A phenylalanine on a helix of the target, bacteriohemerythrin, stands out at this site, with a leucine and a valine nearby and charged residues on either side.

Target sequence: MIQWKESYRLGIEEIDEQHKKLFEIANRAYELLKNDFVTDKYDRIVDIIEELKDYAVYHFSFEEKYMASIKYRKLFSHKVIHDDFIAKINEVDLDNVDESQDEYLLGILDFVVQWIEQHILGTDRQYVS

Starting minibinder, 85 residues: NNLSQAEIEAQIRRYALIVFAADRRGETDTSLAKAELTAALAGVSREKLIQGMDNVFDELSKRGGMSELAISVMTFAMRRVLAQQ

Structure prediction before any mutation:
């Protein structure tokens, strides 16, 4: 289970809340994947992954506007990192996921959450200095 | 491509200012400027393009009132040139 940690806090309230929301959405998908008593969980997990993608797009747009408002010098370097992540997620095939693909879904979720964590700790922290 | 970083930045800056002026005039067709930018930056590495975009953004944002337009213009230029790499 991946949870929001205080070490992720940047000190910008709206951005910190959005980062928390990203982890909350991802945790809903993890909880469903672990639940052996839900018979149609894979379609629901796919829907949550799409929700996570949509929220990430919203969050990146908000964050880029923040960086522009403070005239952050590395804005385009940061935006390219965002765009590359979205492009990579959009390459993921979710059309035929079923119960035989637990490892596939877990791999997608792990990739997304690890990317978000490393992005916050490394890349996002640079614009708050 | 053997353009210097200053030459790359000059091309990005020229395009950004053309698009900004066109937007203030209510003009939407910048296809010639896009084609010229794409040709001028063909073969420039992704790293040099990103660095040039950051440097031009930093310069232009100090002029006031250009930050969001400059982002839009340079994002388009970046994607166009990178699509040819």

The binder's helices 3 and 4 face that residue, the target's Phe76. All structures and outcomes here come from computation, and none is a laboratory measurement. Substitutions are always in the binder, and each variant is compared with the template, the best design so far.

## Variant 1

Q: Arg46 to Pro and Ile50 to Tyr in helix 3, with Thr75 to Asn in helix 4, leave predicted binding about equal. True or false?

A: False; predicted binding is worse. In the template, Arg46 forms a salt bridge with the target's Asp84, Ile50 touches its Ser77 and Val80, and Thr75 its Phe76 and Lys79. The variant cannot be placed reliably. Proline removes a charge and may strain the helix, but no substitution is tested alone.

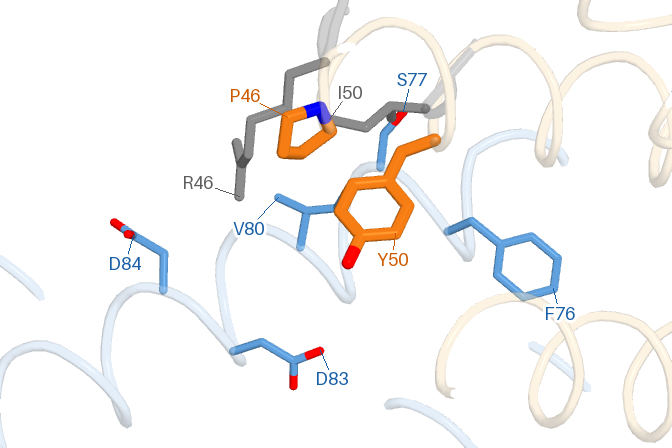
Ile50 to Tyr and Arg46 to Pro, old side chains gray and new orange, with target Ser77, Val80 and Asp84 in blue. Here and below, any dashes link polar atoms that lie close in one sampled model; only those that persist from model to model count as bonds in the text.

## Variant 2

Q: How does Asp54 to His, in helix 3, alter recognition of the target?

A: Predicted recognition worsens sharply. Asp54 hydrogen-bonds to the target's Ser77 and to its backbone at Phe76 and Ser77. With histidine no dependable pose emerges, perhaps because its ring cannot reproduce the compact carboxylate's bonds.

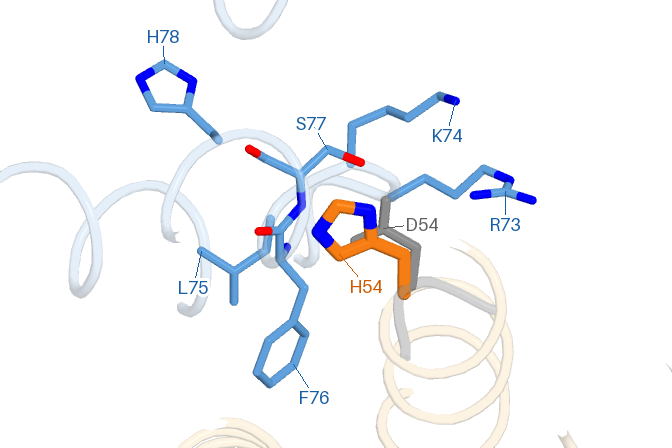
Asp54 to His, laid onto the earlier pose, near target Lys74, Phe76 and Ser77.

## Variant 3

Q: What binding outcome is expected from Asp54 to Trp?

A: Likely improved, and this variant becomes the template. Tryptophan trades aspartate's hydrogen bonds for packing against the target's Lys71, Leu75 and Phe76. The binder shifts: its Phe57 reaches target Ala68 and its Glu68 bonds to target Ser61, while its Arg46 loses the salt bridge. The broad ring plausibly buries enough surface to compensate.

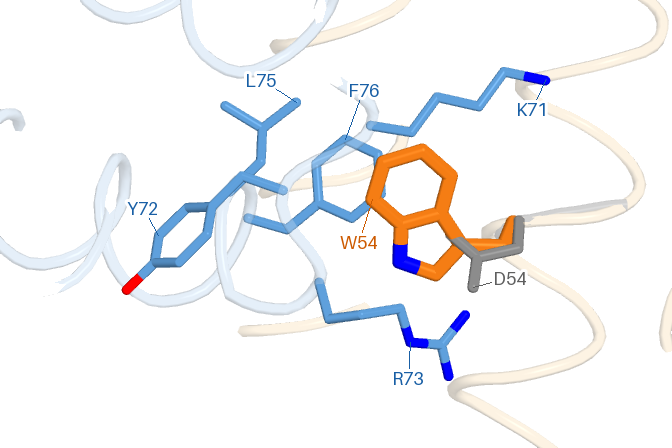
Asp54 to Trp, with the old binder laid onto the new pose, near target Lys71, Leu75 and Phe76.

## Variant 4

Q: With Met78 to Ile, in helix 4, variant and template are predicted to bind about equally. True or false?

A: False; predicted binding is far worse. Met78 lies against the target's Phe76, Ser77 and Val80, whereas the variant has no convincing placement. Isoleucine is also hydrophobic, so its shorter, branched shape is the likely problem.

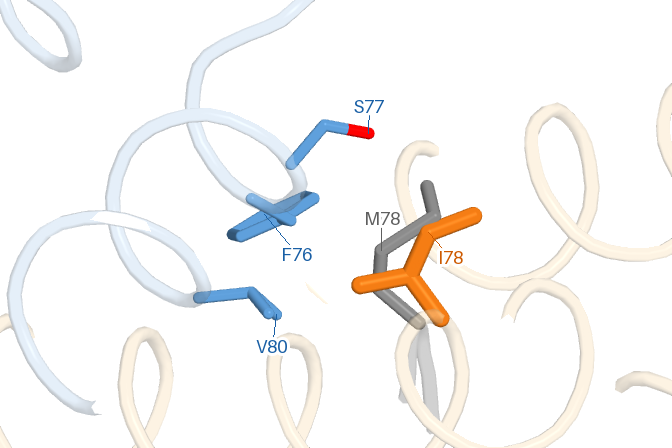
Met78 to Ile beside target Phe76, Ser77 and Val80.

## Variant 5

Q: What does Met78 to Gln do to recognition?

A: Modelled recognition worsens. Glutamine keeps contact with the target's Phe76 and Ser77 but loses its Val80. The unbranched chain may partly mimic methionine, while the polar tip suits this oily patch less well.

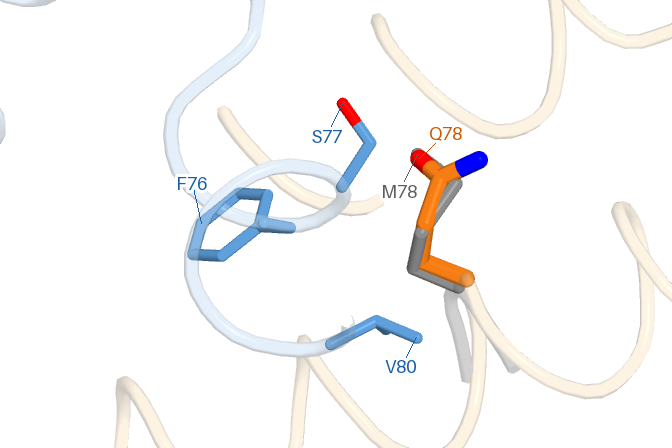
Met78 to Gln beside target Phe76, Ser77 and Val80.

## Variant 6

Q: How is Trp54 to Gln expected to compare with the template?

A: Binding is likely to be greatly impaired. Tryptophan's packing on the target's Lys71, Leu75 and Phe76 gives way to an uncertain pose. Glutamine presumably offers neither tryptophan's broad surface nor aspartate's short, charged hydrogen-bonding group.

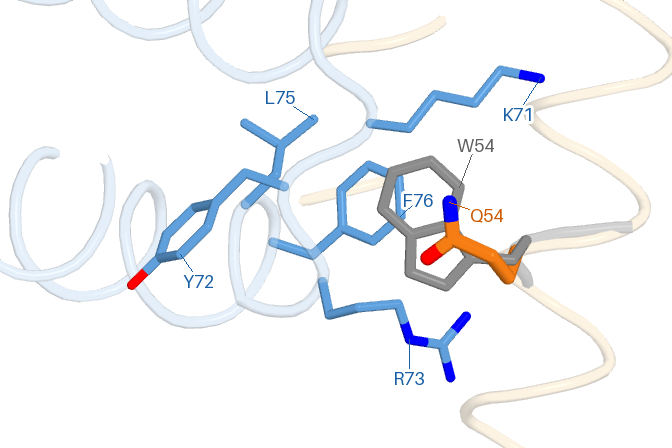
Trp54 to Gln, laid onto the earlier pose, near target Lys71, Leu75 and Phe76.

## Variant 7

Q: Trp54 to Asp, Asp58 to Glu and Met78 to Gln together leave predicted binding about equal. True or false?

A: False; the variant is predicted to bind worse. The pose shifts, restoring the hydrogen bonds of Asp54 and the salt bridge of Arg46. In helix 3, Glu58 pairs with target Arg73, where Asp58 only grazed target Lys71. However, binder Glu68 loses its partners, and Gln78 leaves the target's Ser77 and Val80 for its Lys79. Met78 to Gln, unfavorable alone, probably contributes.

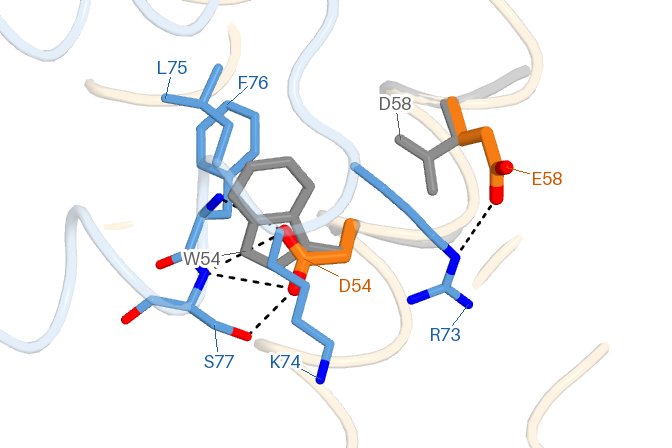
Trp54 to Asp and Asp58 to Glu, with the old binder laid onto the new pose, near target Arg73, Phe76 and Ser77.

## Variant 8

Q: How do Ile71 to Tyr, Met78 to Trp and Leu82 to Val, all in helix 4, alter recognition?

A: Predicted recognition becomes much worse. Tyr71 reaches the target's Glu64, Lys65 and Ala68 but gives up isoleucine's contact with its Phe76. Positions 78 and 82 both lose target Val80. Surrendering hydrophobic packing may explain the drop, though the three effects cannot be separated.

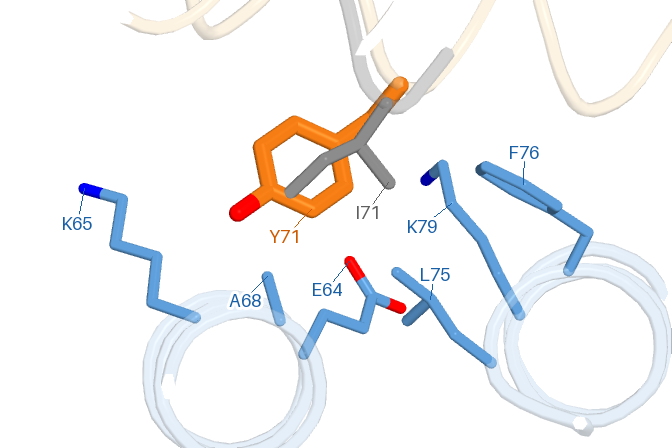
Ile71 to Tyr among target Glu64, Lys65, Ala68 and Lys79.

## Variant 9

Q: What is the expected effect on binding of Glu68 to Tyr, in helix 4?

A: Likely comparable, so the template stays. Glu68 hydrogen-bonds to the target's Ser61 and forms a salt bridge with its Lys65. Tyrosine rests against both and hydrogen-bonds to the target's Glu64 and Lys79, apparently an even trade.

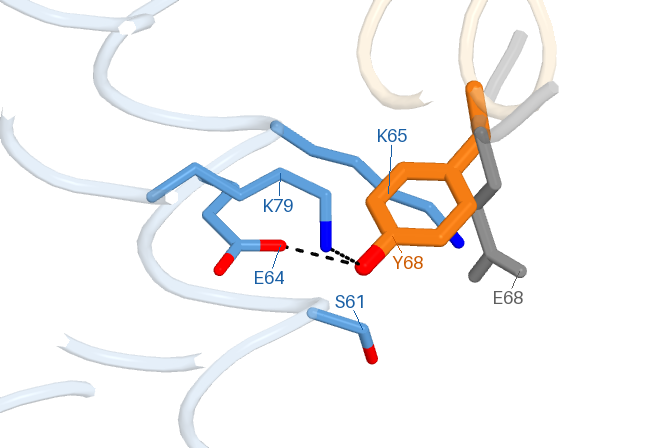
Glu68 to Tyr among target Ser61, Glu64, Lys65 and Lys79.

## Variant 10

Q: A variant with Gln11 to Glu, Trp54 to Asp and Met78 to Gln matches the template in predicted binding. True or false?

A: False; computed binding is worse. Position 11, in helix 1, makes no lasting target contact either way. The pose shifts, Asp54 recovers its hydrogen bonds, and binder Glu68 loses its partners. Gln78 bonds to target Asp83 but leaves target Phe76, again suggesting that replacing methionine is costly.

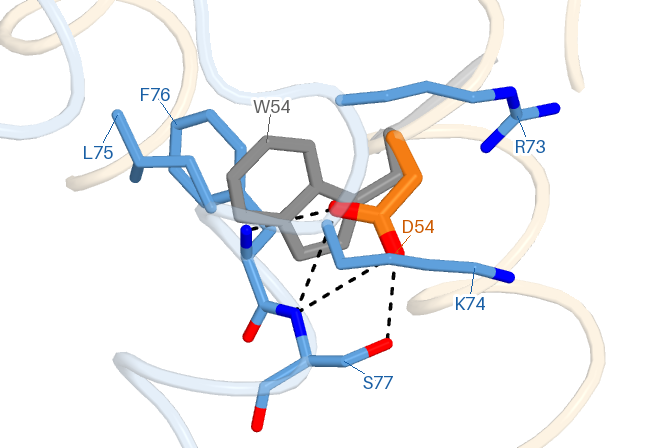
Trp54 to Asp, with the old binder laid onto the new pose, near target Lys74, Phe76 and Ser77.

## Variant 11

Q: How does Met74 to Val, in helix 4, affect recognition?

A: Modelled recognition deteriorates greatly. Met74 presses against target Phe76, and with valine the binder finds no reliable position. Valine probably falls short of the ring, and its branching is also less suited to a helix.

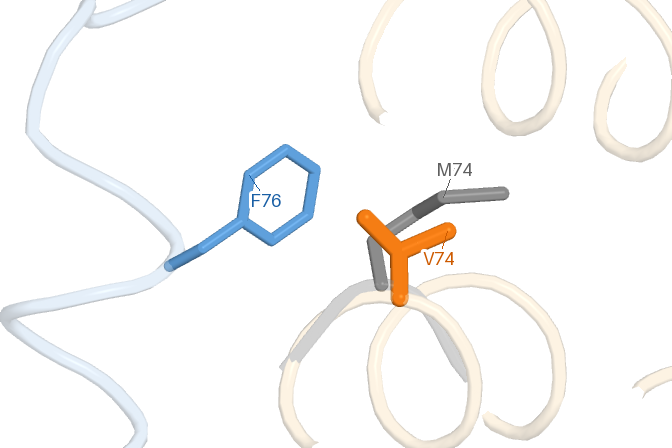
Met74 to Val beside target Phe76.

## Variant 12

Q: What binding outcome is expected from Met78 to Ser?

A: Likely much impaired. Methionine covers the target's Phe76, Ser77 and Val80, while serine leaves the pose unresolved. Together with isoleucine and glutamine, this suggests that the position needs both reach and a nonpolar end.

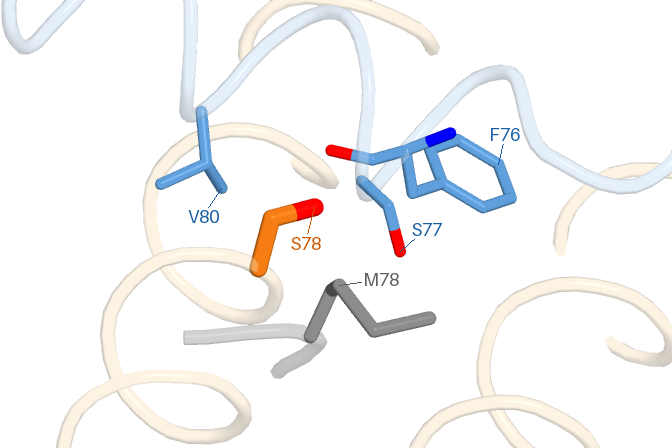
Met78 to Ser beside target Phe76, Ser77 and Val80.

## Variant 13

Q: Trp54 to Asp and Asp58 to Glu, with Gly65 to Leu in a loop, leave predicted binding about equal. True or false?

A: False; predicted binding is far better, and all three substitutions pass into the new template. In a shifted pose, Asp54 exchanges tryptophan's ring contacts for hydrogen bonds to the target's Ser77 and its backbone at Leu75, Phe76 and Ser77. Glu58 lies against target Arg73. Binder Arg46 regains target Asp84 and binder Ile50 meets target Ser77 and Val80, although binder Glu68 loses contacts.

Neither Gly65 nor Leu65 steadily touches the target, so contacts cannot explain any contribution from there. Variant 7 differs only in having Gly65 and Gln78, so keeping Met78, adding Leu65, or both make the difference.

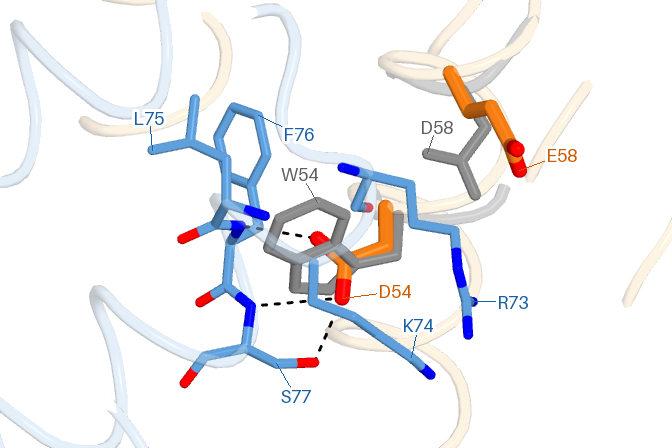
Trp54 to Asp and Asp58 to Glu, with the old binder laid onto the new pose, near target Arg73, Leu75, Phe76 and Ser77.

## Variant 14

Q: How does Glu58 to Trp alter recognition?

A: Predicted recognition is essentially unchanged, and Glu58 stays. Both side chains lean on target Arg73, suggesting that a negative charge is not required here. Binder Ile71 loses its contact with target Leu75 without evident cost.

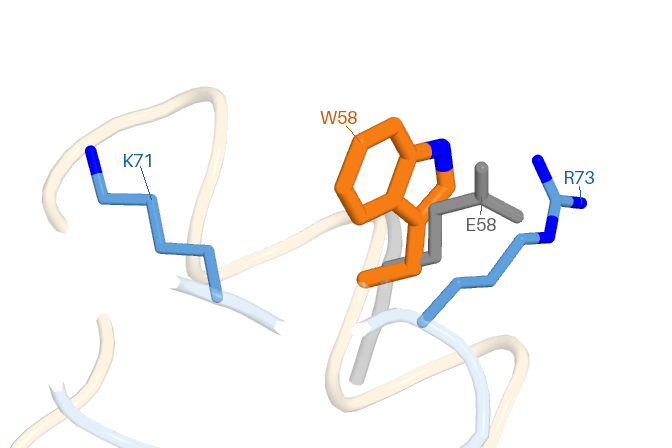
Glu58 to Trp beside target Lys71 and Arg73.

## Variant 15

Q: How is Ile71 to Ala expected to compare with the template?

A: Binding is likely to be severely impaired. Ile71 touches target Leu75, and the alanine variant has no trustworthy pose. Since variant 14 tolerates losing that contact, isoleucine's bulk may also support the binder's own helices.

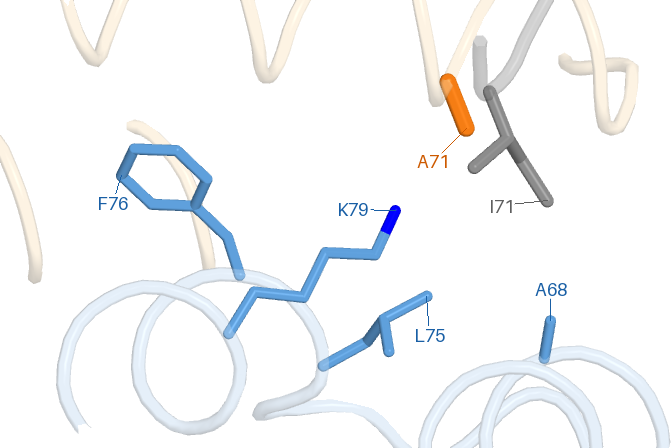
Ile71 to Ala near target Ala68, Leu75, Phe76 and Lys79.

## Variant 16

Q: With Ser61 to Gln, in the binder's helix 3, predicted binding stays about equal. True or false?

A: True, and the template is kept. Both residues touch target Lys71, so there seems to be room for a longer polar chain. A new salt bridge between binder Arg79 and target Glu64 brings no clear gain.

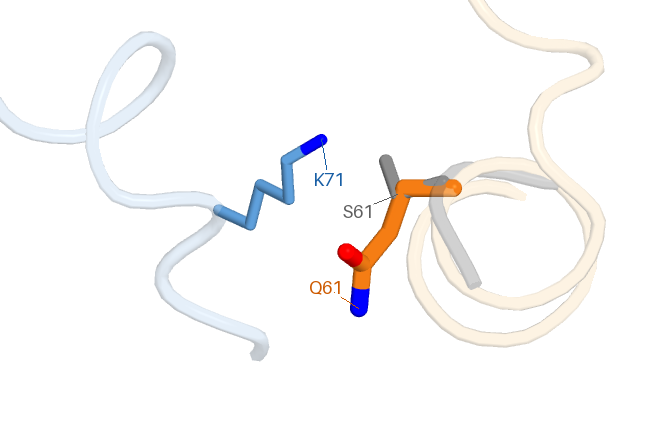
Ser61 to Gln beside target Lys71.

## Variant 17

Q: What do Ala33 to Val in helix 2, and Met53 to Phe and Phe57 to Tyr in helix 3, do to recognition?

A: Modelled recognition stays about the same, and none is carried forward. Position 33 has no stable target contact. Phe53 meets target Phe76 as methionine does, while Tyr57 keeps the target's Lys71, Leu75 and Phe76 and adds its Arg73. Preserved packing probably explains the tolerance.

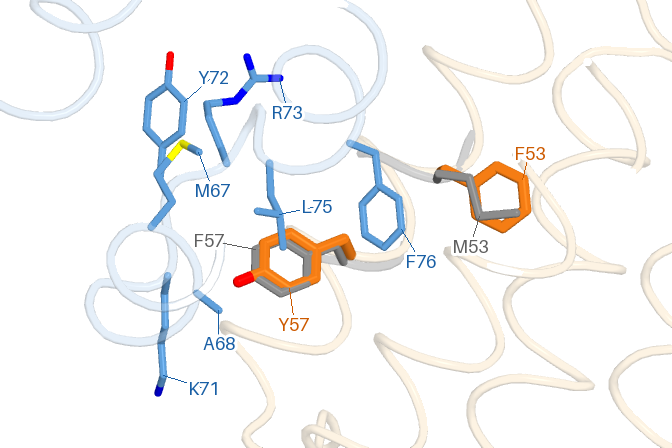
Phe57 to Tyr and Met53 to Phe near target Lys71, Arg73, Leu75 and Phe76.

## Variant 18

Q: What binding outcome is expected from Glu58 to Tyr, Ser61 to Tyr and Thr75 to Tyr?

A: Likely far worse than the template. Tyr58 still touches target Arg73, and Tyr61 adds a hydrogen bond to the backbone of target Ala68. Tyr75 swaps threonine's hydrogen bond with the target's Lys79 for one with its Asp83, and spreads over its Phe76 and Val80. These contacts do not explain the decline; three large rings may be hard to accommodate together.

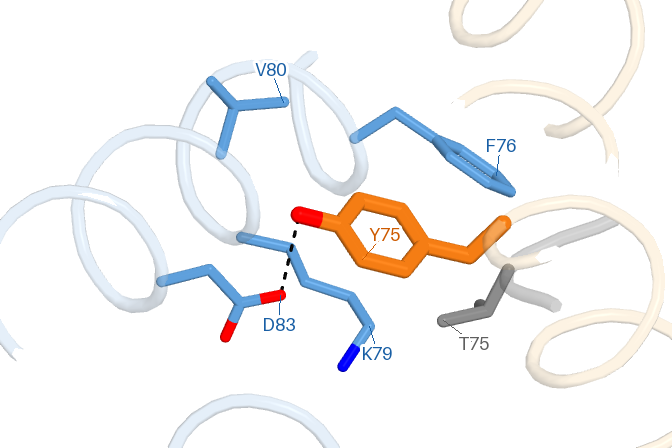
Thr75 to Tyr among target Phe76, Lys79, Val80 and Asp83.

## What the target wants

The best design is variant 13, predicted to bind far better than the start, with a confidently modelled interface. Its net substitutions are Asp58 to Glu and Gly65 to Leu.

Final sequence: NNLSQAEIEAQIRRYALIVFAADRRGETDTSLAKAELTAALAGVSREKLIQGMDNVFEELSKRGLMSELAISVMTFAMRRVLAQQ

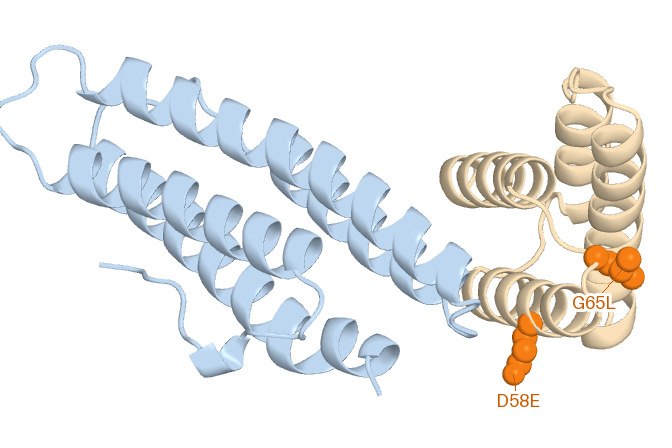
The final complex, target pale blue and binder pale orange, with the changed side chains Glu58 and Leu65 as orange spheres.

The predictions favor hydrophobic cover for the target's Leu75, Phe76 and Val80, supplied by binder Ile50, Met53, Phe57, Ile71, Met74 and Met78. They prefer long, flexible, nonpolar chains at 74 and 78, and isoleucine over alanine at 71. At 54 they favor aspartate bonding to the target backbone when Glu58, Leu65 and Met78 accompany it, with tryptophan an alternative in a shifted pose. Salt bridges from binder Arg46 and Arg79 to target Asp84 and Asp83 border the patch.

The predictions tolerate Trp58, Gln61, or Phe53 with Tyr57 in the binder. They disfavor histidine or glutamine at 54, valine at 74, branched or polar replacements at 78, and tyrosines at 58, 61 and 75 together.